A helical minibinder against a four-helix bundle protein

The starting design was a 68-residue minibinder whose three helices lay against a helical face of its target, a four-helix bundle protein from the Bacteroidota/Chlorobiota group.

Target sequence: MAISKSSNLEQRLIEFCVLLAELIPELPQTRIGNYIADHLVRSGFSPSFNYAEAQDAESRHDFIHKLKVVLKELRESLVALKITYRLHLVKSEVKVVAAIKETNELVSIFVASVRTARSHSGPKSDS

Starting binder sequence: SRKRLEKIFEKIAEELKEKKSPEFLKILFERLKRGLFNDDGNSSTLDYAFPKLIEMLEELIEKKEKKK

Predicted structure:
């Protein structure tokens, strides 16, 4: 149950990738469906990859920058998922609602993480 | 680091391998490939990550098709 904070969040972002990977193939082969799929592929997978890169950041500024990229991509995913839901682009509507809820929760987490990293005088600081 | 990213790829691939048909994975594979070609210059992590994930998914599709 309790894992290190960074490992728990990393795993949660991986599960988010899988959830979106399950939705993306359901999008129709139409102009709007392909547009949403192209967008979600990037914005849905980017958070896990950029968070992983943040764990190896060489400075506090680099760390904060990568967290901001994660936050930006999560917000873009949220917009794309809301469009998917509103236009009924996939059959798994319960899964889309779950994805929207998870995205909102992840946004809240990363807003707090950015705020903490900016105010933190922890064991490592920018050079 | 590339080691941490590769670990993430493996976890994603494992969850998909256990649950999805070859036909599902082919559609996902094609959509991931299209995302790779959208080069906006601020996706350096994705430049490395997507080709590796795509390679792993391609191997999964081939393995499942050979079973049939």
């Amino acid at each position: 149950m309790a894992i290190s904070k960074s490992s728990n969040l990393e795993q949660r972002l991986i599960e988010f990738c899988v959830l979106l990977a399950e939705l993306i193939p359901e999008l129709p082969q139409t102009r709007i469906g392909n547009y949403i799929a192209d967008h979600l592929v990037r914005s849905g997978f980017s958070p896990s990859f950029n968070y992983a890169e943040a764990q190896d950041a060489e400075s506090r500024h680099d760390f904060i920058h990568k967290l901001k990229v994660v936050l930006k991509e999560l917000r873009e995913s949220l917009v794309a998922l809301k469009i998917t839901y509103r236009l009924h682009l996939v059959k798994s509507e319960v899964k889309v609602v779950a994805a929207i809820k998870e995205t909102n929760e992840l946004v809240s987490i990363f807003v707090a993480s950015v705020r903490t990293a900016r105010s933190h005088s922890g064991p490592k600081s920018d050079s | 680091s590339r080691k941490r990213l590769e670990k993430i790829f493996e976890k994603i691939a494992e969850e998909l391998k256990e649950k999805k048909s070859p036909e599902f994975l082919k559609i996902l594979f094609e959509r991931l490939k299209r995302g790779l070609f959208n080069d906006d210059g601020n996706s350096s992590t994705l430049d490395y990550a997507f080709p590796k994930l795509i390679e792993m998914l391609e191997e999964l599709i081939e393995k499942k098709e050979k079973k049939k």

Binder helix 1 ran along target Glu10, Ile14 and Cys17, helix 2 crossed from target Ala21 and Pro25 to Asp38, and helix 3 lay beside target Arg42, Ser46 and Glu53. In the middle, hydrophobic binder side chains gathered around target Phe45 and Phe49. All structures and binding outcomes here were computed, with no experiment behind them. Each round mutated the best design so far, called the reference, and was compared with it.

1. R31L gave a loss in predicted affinity. On binder helix 2, Arg31 had hydrogen-bonded to target Asn34 and to the backbone of target Ile24, Leu27 and Pro28. Leucine kept only a nonpolar contact with Ile24. Its side chain is shorter and cannot donate hydrogen bonds, which probably made it a poor match for this polar site.

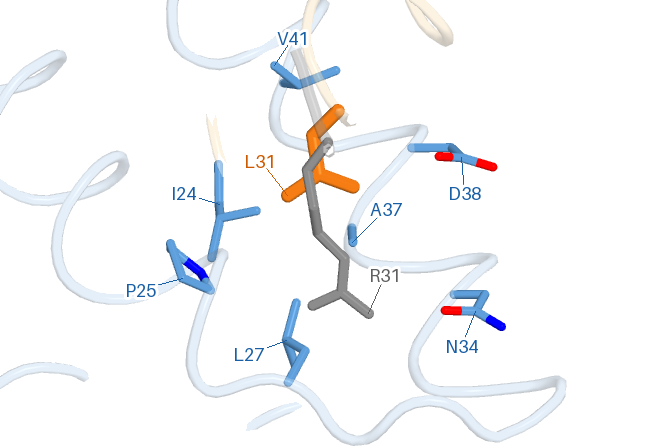
R31L, with the old side chain gray, the new one orange, and target residues including Ile24, Leu27 and Asn34 blue. Each close-up shows one of several predicted models, with close polar atoms joined by dashes; the description keeps to bonds found in a majority of the models.

2. Following R31L/R34L, predicted affinity decreased sharply. Besides removing the Arg31 hydrogen bonds, this pair took away the charge with which binder Arg34, a turn further along, had bridged to target Asp38. The variant could not be placed reliably on the target, so there were no new contacts to interpret. R34L appeared to deepen the loss, at least with Arg31 already gone.

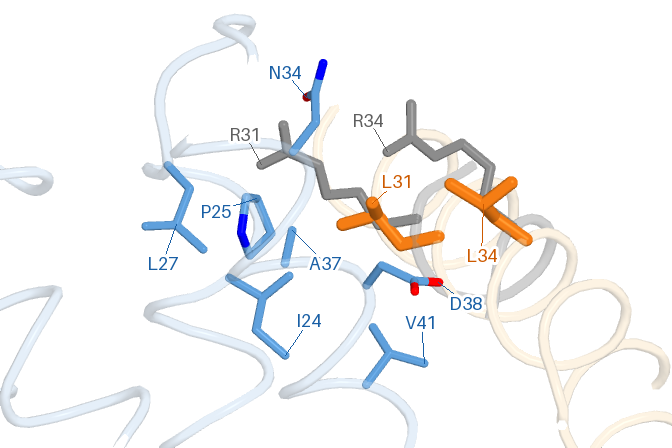
R31L/R34L beside target Ile24, Asn34, Ala37 and Asp38.

3. R34K left the binder neither tighter nor looser in the prediction. Lysine kept the positive charge but only grazed target Asn34 and Asp38, and the salt bridge disappeared. That bridge therefore seemed dispensable while binder Arg31 was present. The starting design remained the reference.

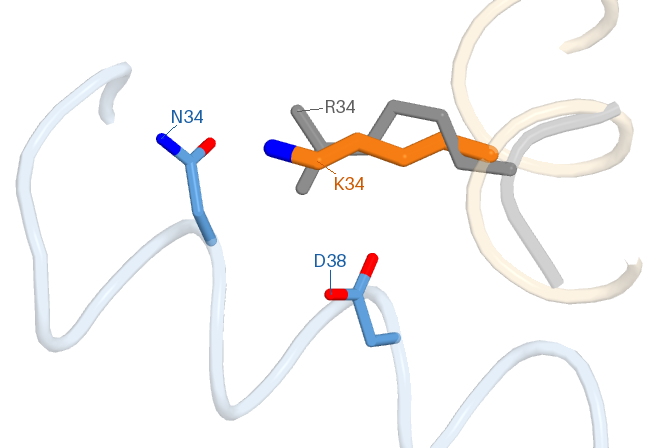
R34K beside target Asn34 and Asp38.

4. For L46E, the computed verdict was a gain. On binder helix 3, Leu46 had rested against target Arg42, Ser46 and Phe49. Glutamate stayed against Ser46 and hydrogen-bonded to both it and target Asn50. Satisfying these polar groups apparently outweighed the nearby negative charge of target Glu73 and the loss of some hydrophobic contacts elsewhere. L46E was carried forward.

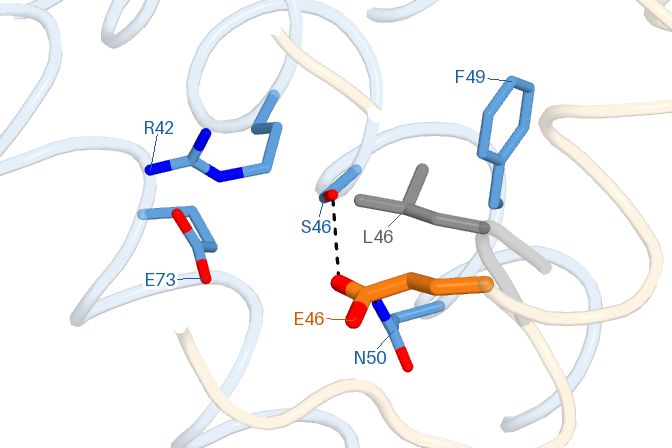
L46E among target Arg42, Ser46, Phe49, Asn50 and Glu73.

5. With L28I, the binder's modelled hold became tighter. This helix 2 residue still met target Ala21 and Ile24 but exchanged Pro25 for Phe45, while binder Arg2 gained a salt bridge to target Glu53. Isoleucine branches closer to the backbone and may have fitted the hydrophobic surface better, although the contacts did not single out a cause. The mutation joined the reference.

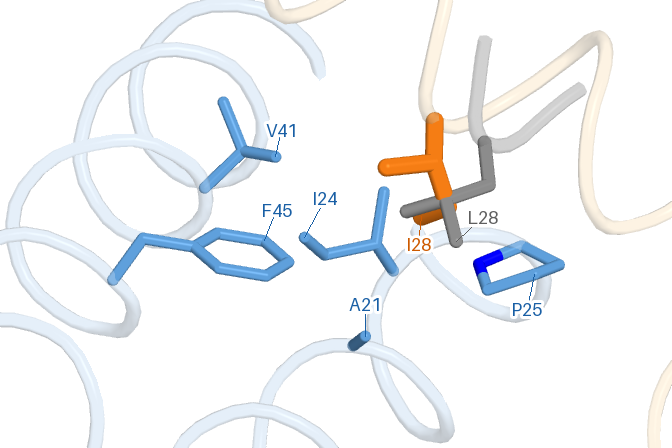
L28I with target Ala21, Ile24, Pro25 and Phe45.

6. E46M brought a large loss in predicted affinity. Methionine still touched target Ser46, but the hydrogen bond was gone, and binder Ile28 lost contact with target Phe45. Removing the like charge near target Glu73 did not compensate, suggesting that polar bonding mattered more here than simply filling the space.

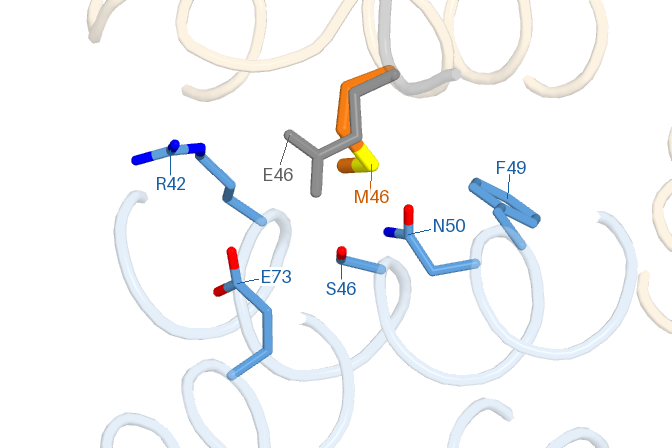
E46M near target Ser46, Asn50 and Glu73.

7. After I8V/G35V, predicted affinity increased. On helix 1, the smaller Val8 kept its contacts with target Glu10, Ile14 and Phe49 but let go of Ala52. On helix 2, Gly35 had hardly reached target Arg42, whereas valine lay against Asp38, Val41 and Arg42. Filling that gap was a plausible source of the gain, but neither mutation was tested alone. Both were kept.

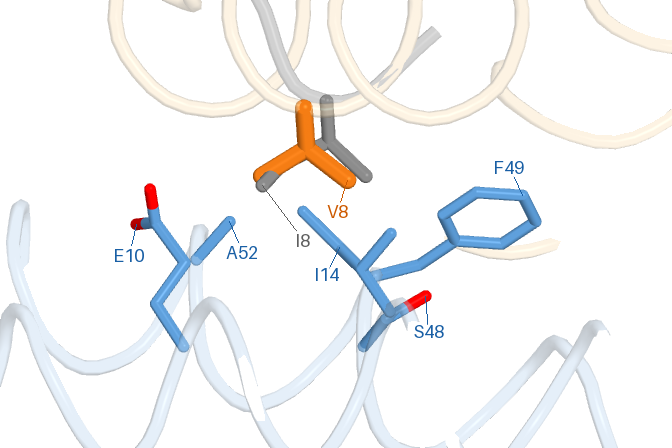
I8V with target Glu10, Ile14, Phe49 and Ala52.

8. E46S was predicted to make a much looser binder. In the current reference, binder Glu46 formed a salt bridge with target Arg42 as well as its hydrogen bond to Ser46. Serine made no consistent contact with the target. Polarity alone seemed insufficient without glutamate's reach or charge.

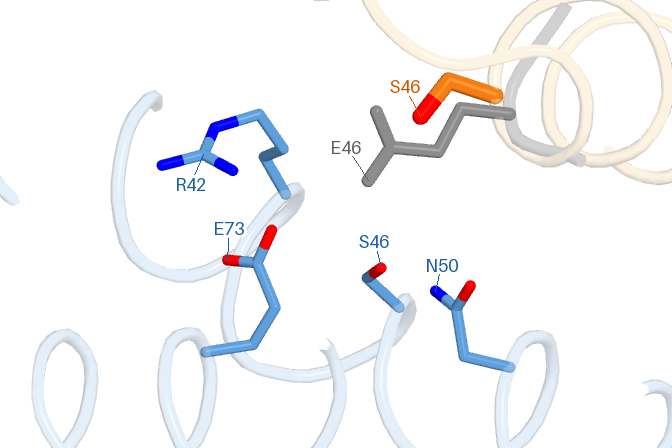
E46S near target Arg42, Ser46 and Asn50.

9. The computed verdict on E15N/R31F was a loss. On helix 1, binder Asn15 avoided the like charge of target Glu15 and touched Val18, but gave up a hydrogen bond to Gln11. Binder Arg31, by now bonded to target Asn34 and Asp38, gave way to a ring lying against Ile24, Pro25 and Ala37. As in round 1, nonpolar contact seemed a poor substitute for the arginine's bonds, though E15N may have contributed.

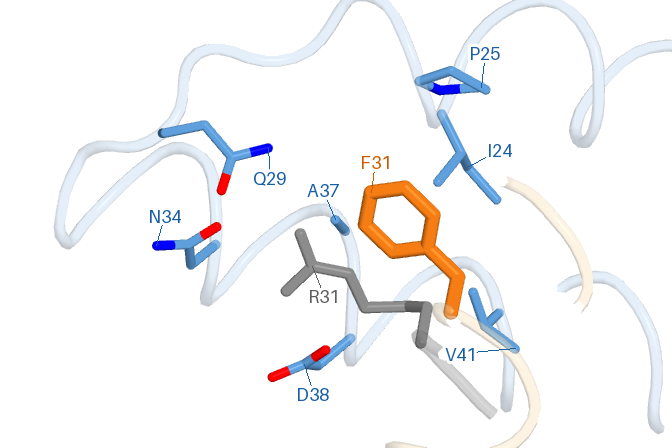
R31F among target Ile24, Pro25, Asn34, Ala37 and Asp38.

10. With L16K, the modelled hold became far looser. Binder Leu16, on helix 1, had no persistent target contact in the reference, and the variant had no dependable placement, so contacts did not explain the result. Possibly the charge disturbed the binder's own core or was poorly tolerated near target Val18.

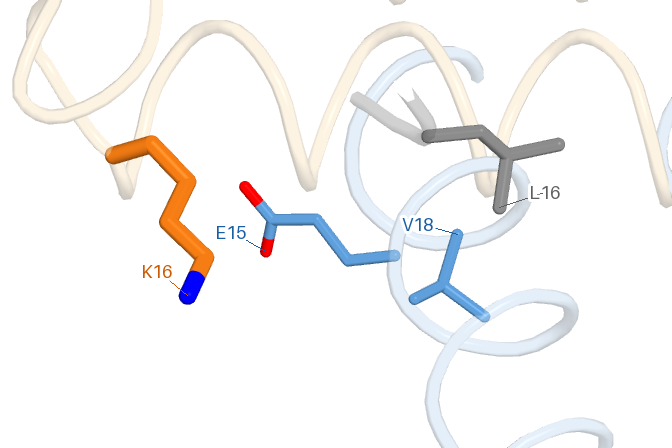
L16K, with the variant laid onto the earlier design's pose, near target Glu15 and Val18.

11. D39Q/F50M produced a loss in predicted affinity. On helix 3, Met50 touched target Arg42 and Phe49 just as phenylalanine had. In the preceding loop, neutral Gln39 lost the aspartate's salt bridge to target Arg42, and binder Glu46 lost its bridge to the same residue. Leaving that arginine unpaired was a likely cost, but it could not be separated from removal of the aromatic ring.

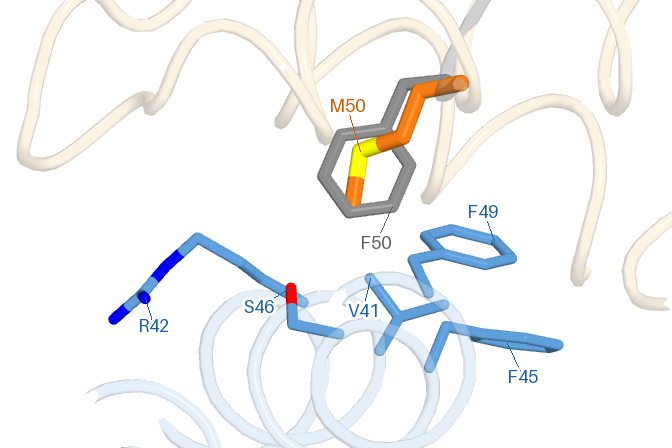
F50M with target Arg42, Phe45 and Phe49.

12. Following R34Y, predicted affinity was maintained. Tyrosine leaned against target Asp38 without the arginine's salt bridge. Together with R34K, this suggested that the bridge from this position added little on its own. The reference kept Arg34.

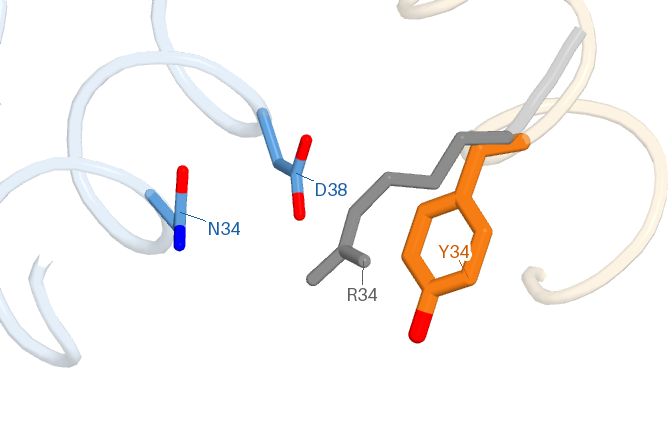
R34Y beside target Asn34 and Asp38.

13. E46I was expected to make a looser binder. Isoleucine touched target Arg42 but could neither pair with its charge nor hydrogen-bond to target Ser46, and a new bond from binder Thr45 to target Asn50 did not make up the difference. Leucine, methionine, serine and isoleucine had all fared worse than glutamate, and all lacked the Ser46 hydrogen bond.

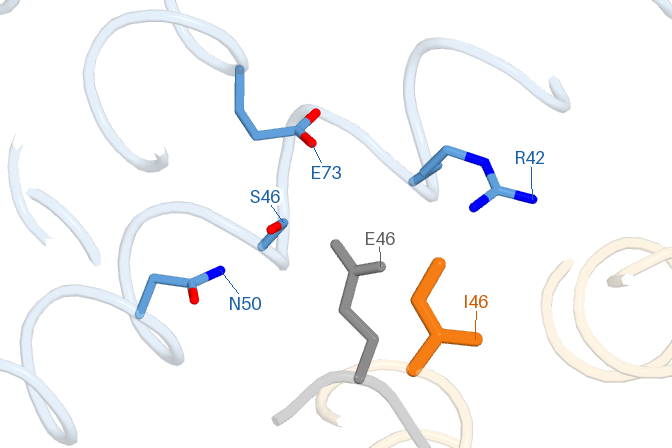
E46I near target Arg42, Ser46, Asn50 and Glu73.

14. For R4F/I28M, the computed verdict was neutral. Early in helix 1, Arg4 had lain against target Ala52, Gln55 and Asp56; phenylalanine settled among Glu10, Leu13, Ile14, Ser48, Tyr51 and Ala52. Binder Met28 traded target Ala21 for Pro25. The whole binder shifted, and its Val8 came away from target Glu10 and Ile14, so the new contacts may merely have replaced old ones. Neither mutation was kept.

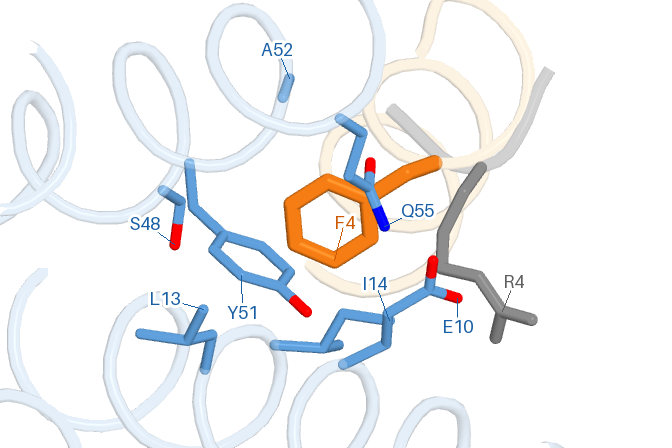
R4F, with the old binder laid onto the new pose, among target Glu10, Leu13, Ile14, Tyr51 and Ala52.

15. I12A/E15Q led to a large loss in predicted affinity. In the middle of helix 1, Ile12 had nestled against target Ile14, Cys17 and Phe45, whereas alanine only brushed Ile14. Binder Gln15 touched target Val18 and lost the hydrogen bond to Gln11. Uncovering the hydrophobic patch seemed the likelier cause, although the mutations were not tested separately.

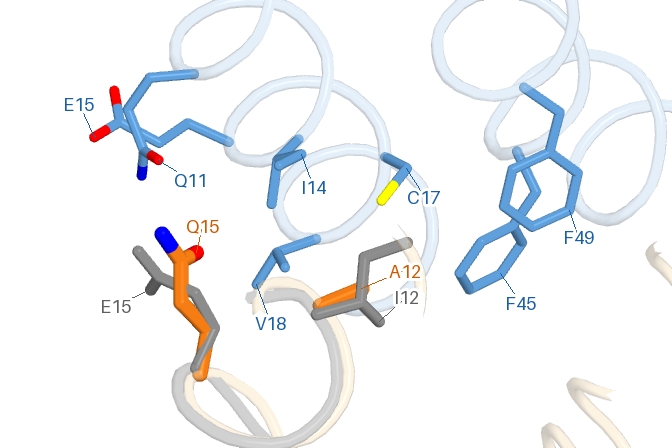
I12A/E15Q with target Gln11, Ile14, Cys17, Val18 and Phe45.

16. After F9L/E15R, predicted affinity increased. On helix 1, Leu9 preserved the phenylalanine's contact with target Phe49. Binder Arg15 formed a salt bridge with target Glu15, turning a likely repulsion into an attraction, which the neutral asparagine and glutamine had not done. Binder Leu16 also came against target Val18. Charge reversal offered the simplest explanation, but F9L may have shared in the gain. Both entered the reference.

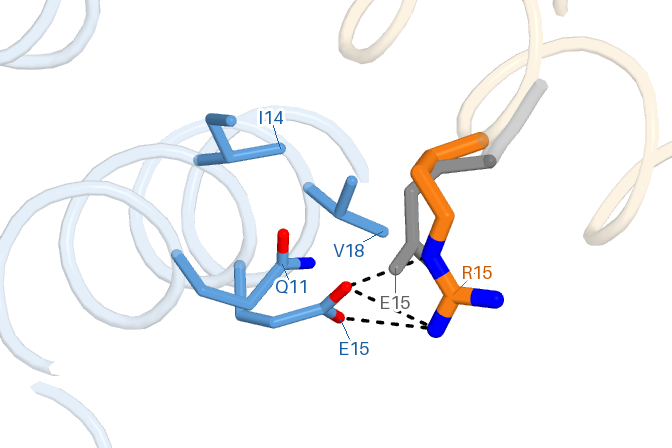
E15R beside target Gln11, Ile14, Glu15 and Val18.

17. With R34F/A49M, the modelled hold became looser. Binder Phe34 touched target Asp38 without a salt bridge, much as the tolerated tyrosine had. On helix 3, Met49 met target Phe49 as alanine had, but binder Leu9 lost that ring, and binder Leu5 and Val8 lost target Ala52. Crowding by methionine was plausible, though unproven in a double mutant. The reference stayed unchanged.

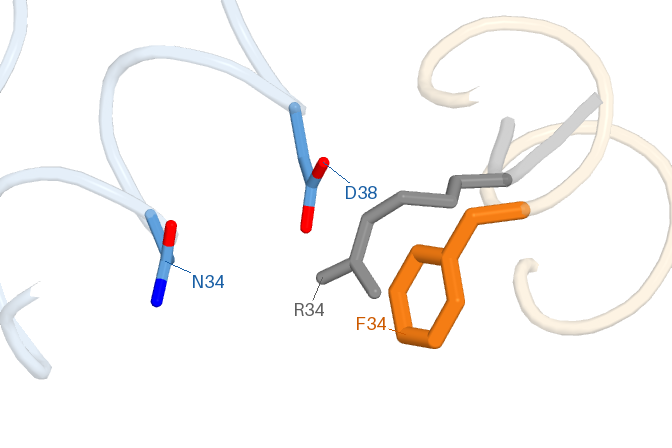
R34F beside target Asn34 and Asp38.

The best design overall came from round 16 and carried I8V/F9L/E15R/L28I/G35V/L46E. It was predicted to bind far better than the starting design, and its interface was modelled with confidence.

Final binder sequence: SRKRLEKVLEKIAERLKEKKSPEFLKIIFERLKRVLFNDDGNSSTEDYAFPKLIEMLEELIEKKEKKK

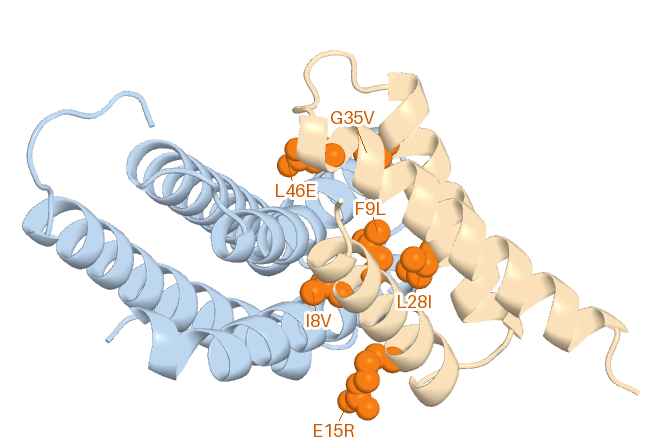
The final complex, with the target pale blue, the binder pale orange, and side chains that differ from the start as orange spheres.

The predictions favored a closely fitted hydrophobic center. Binder Leu5, Leu9, Ala49 and Phe50 surrounded target Phe49, while binder Ile12, Leu16, Phe50 and Leu53 covered target Phe45. Branched aliphatic residues suited the flanks: isoleucine at binder position 28, against target Ala21 and Ile24, and the jointly introduced valines at 8 and 35. Variants with alanine at 12, lysine at 16 or methionine at 49 fared worse, which argued against cavities, charge or extra bulk here, although only the lysine was tested alone.

Around that center, the predictions favored polar side chains able to reach specific partners. The clearest were glutamate at binder position 46, hydrogen-bonded to target Ser46, and arginine at 31, engaging target Asn34 and Asp38. Paired mutations gave more tentative support to arginine at 15, opposite target Glu15, and aspartate at 39, opposite target Arg42. Binder position 34 was more forgiving, accepting lysine or tyrosine. The mutations most consistently disfavored were those that put a hydrophobic side chain in place of binder Arg31 or Glu46.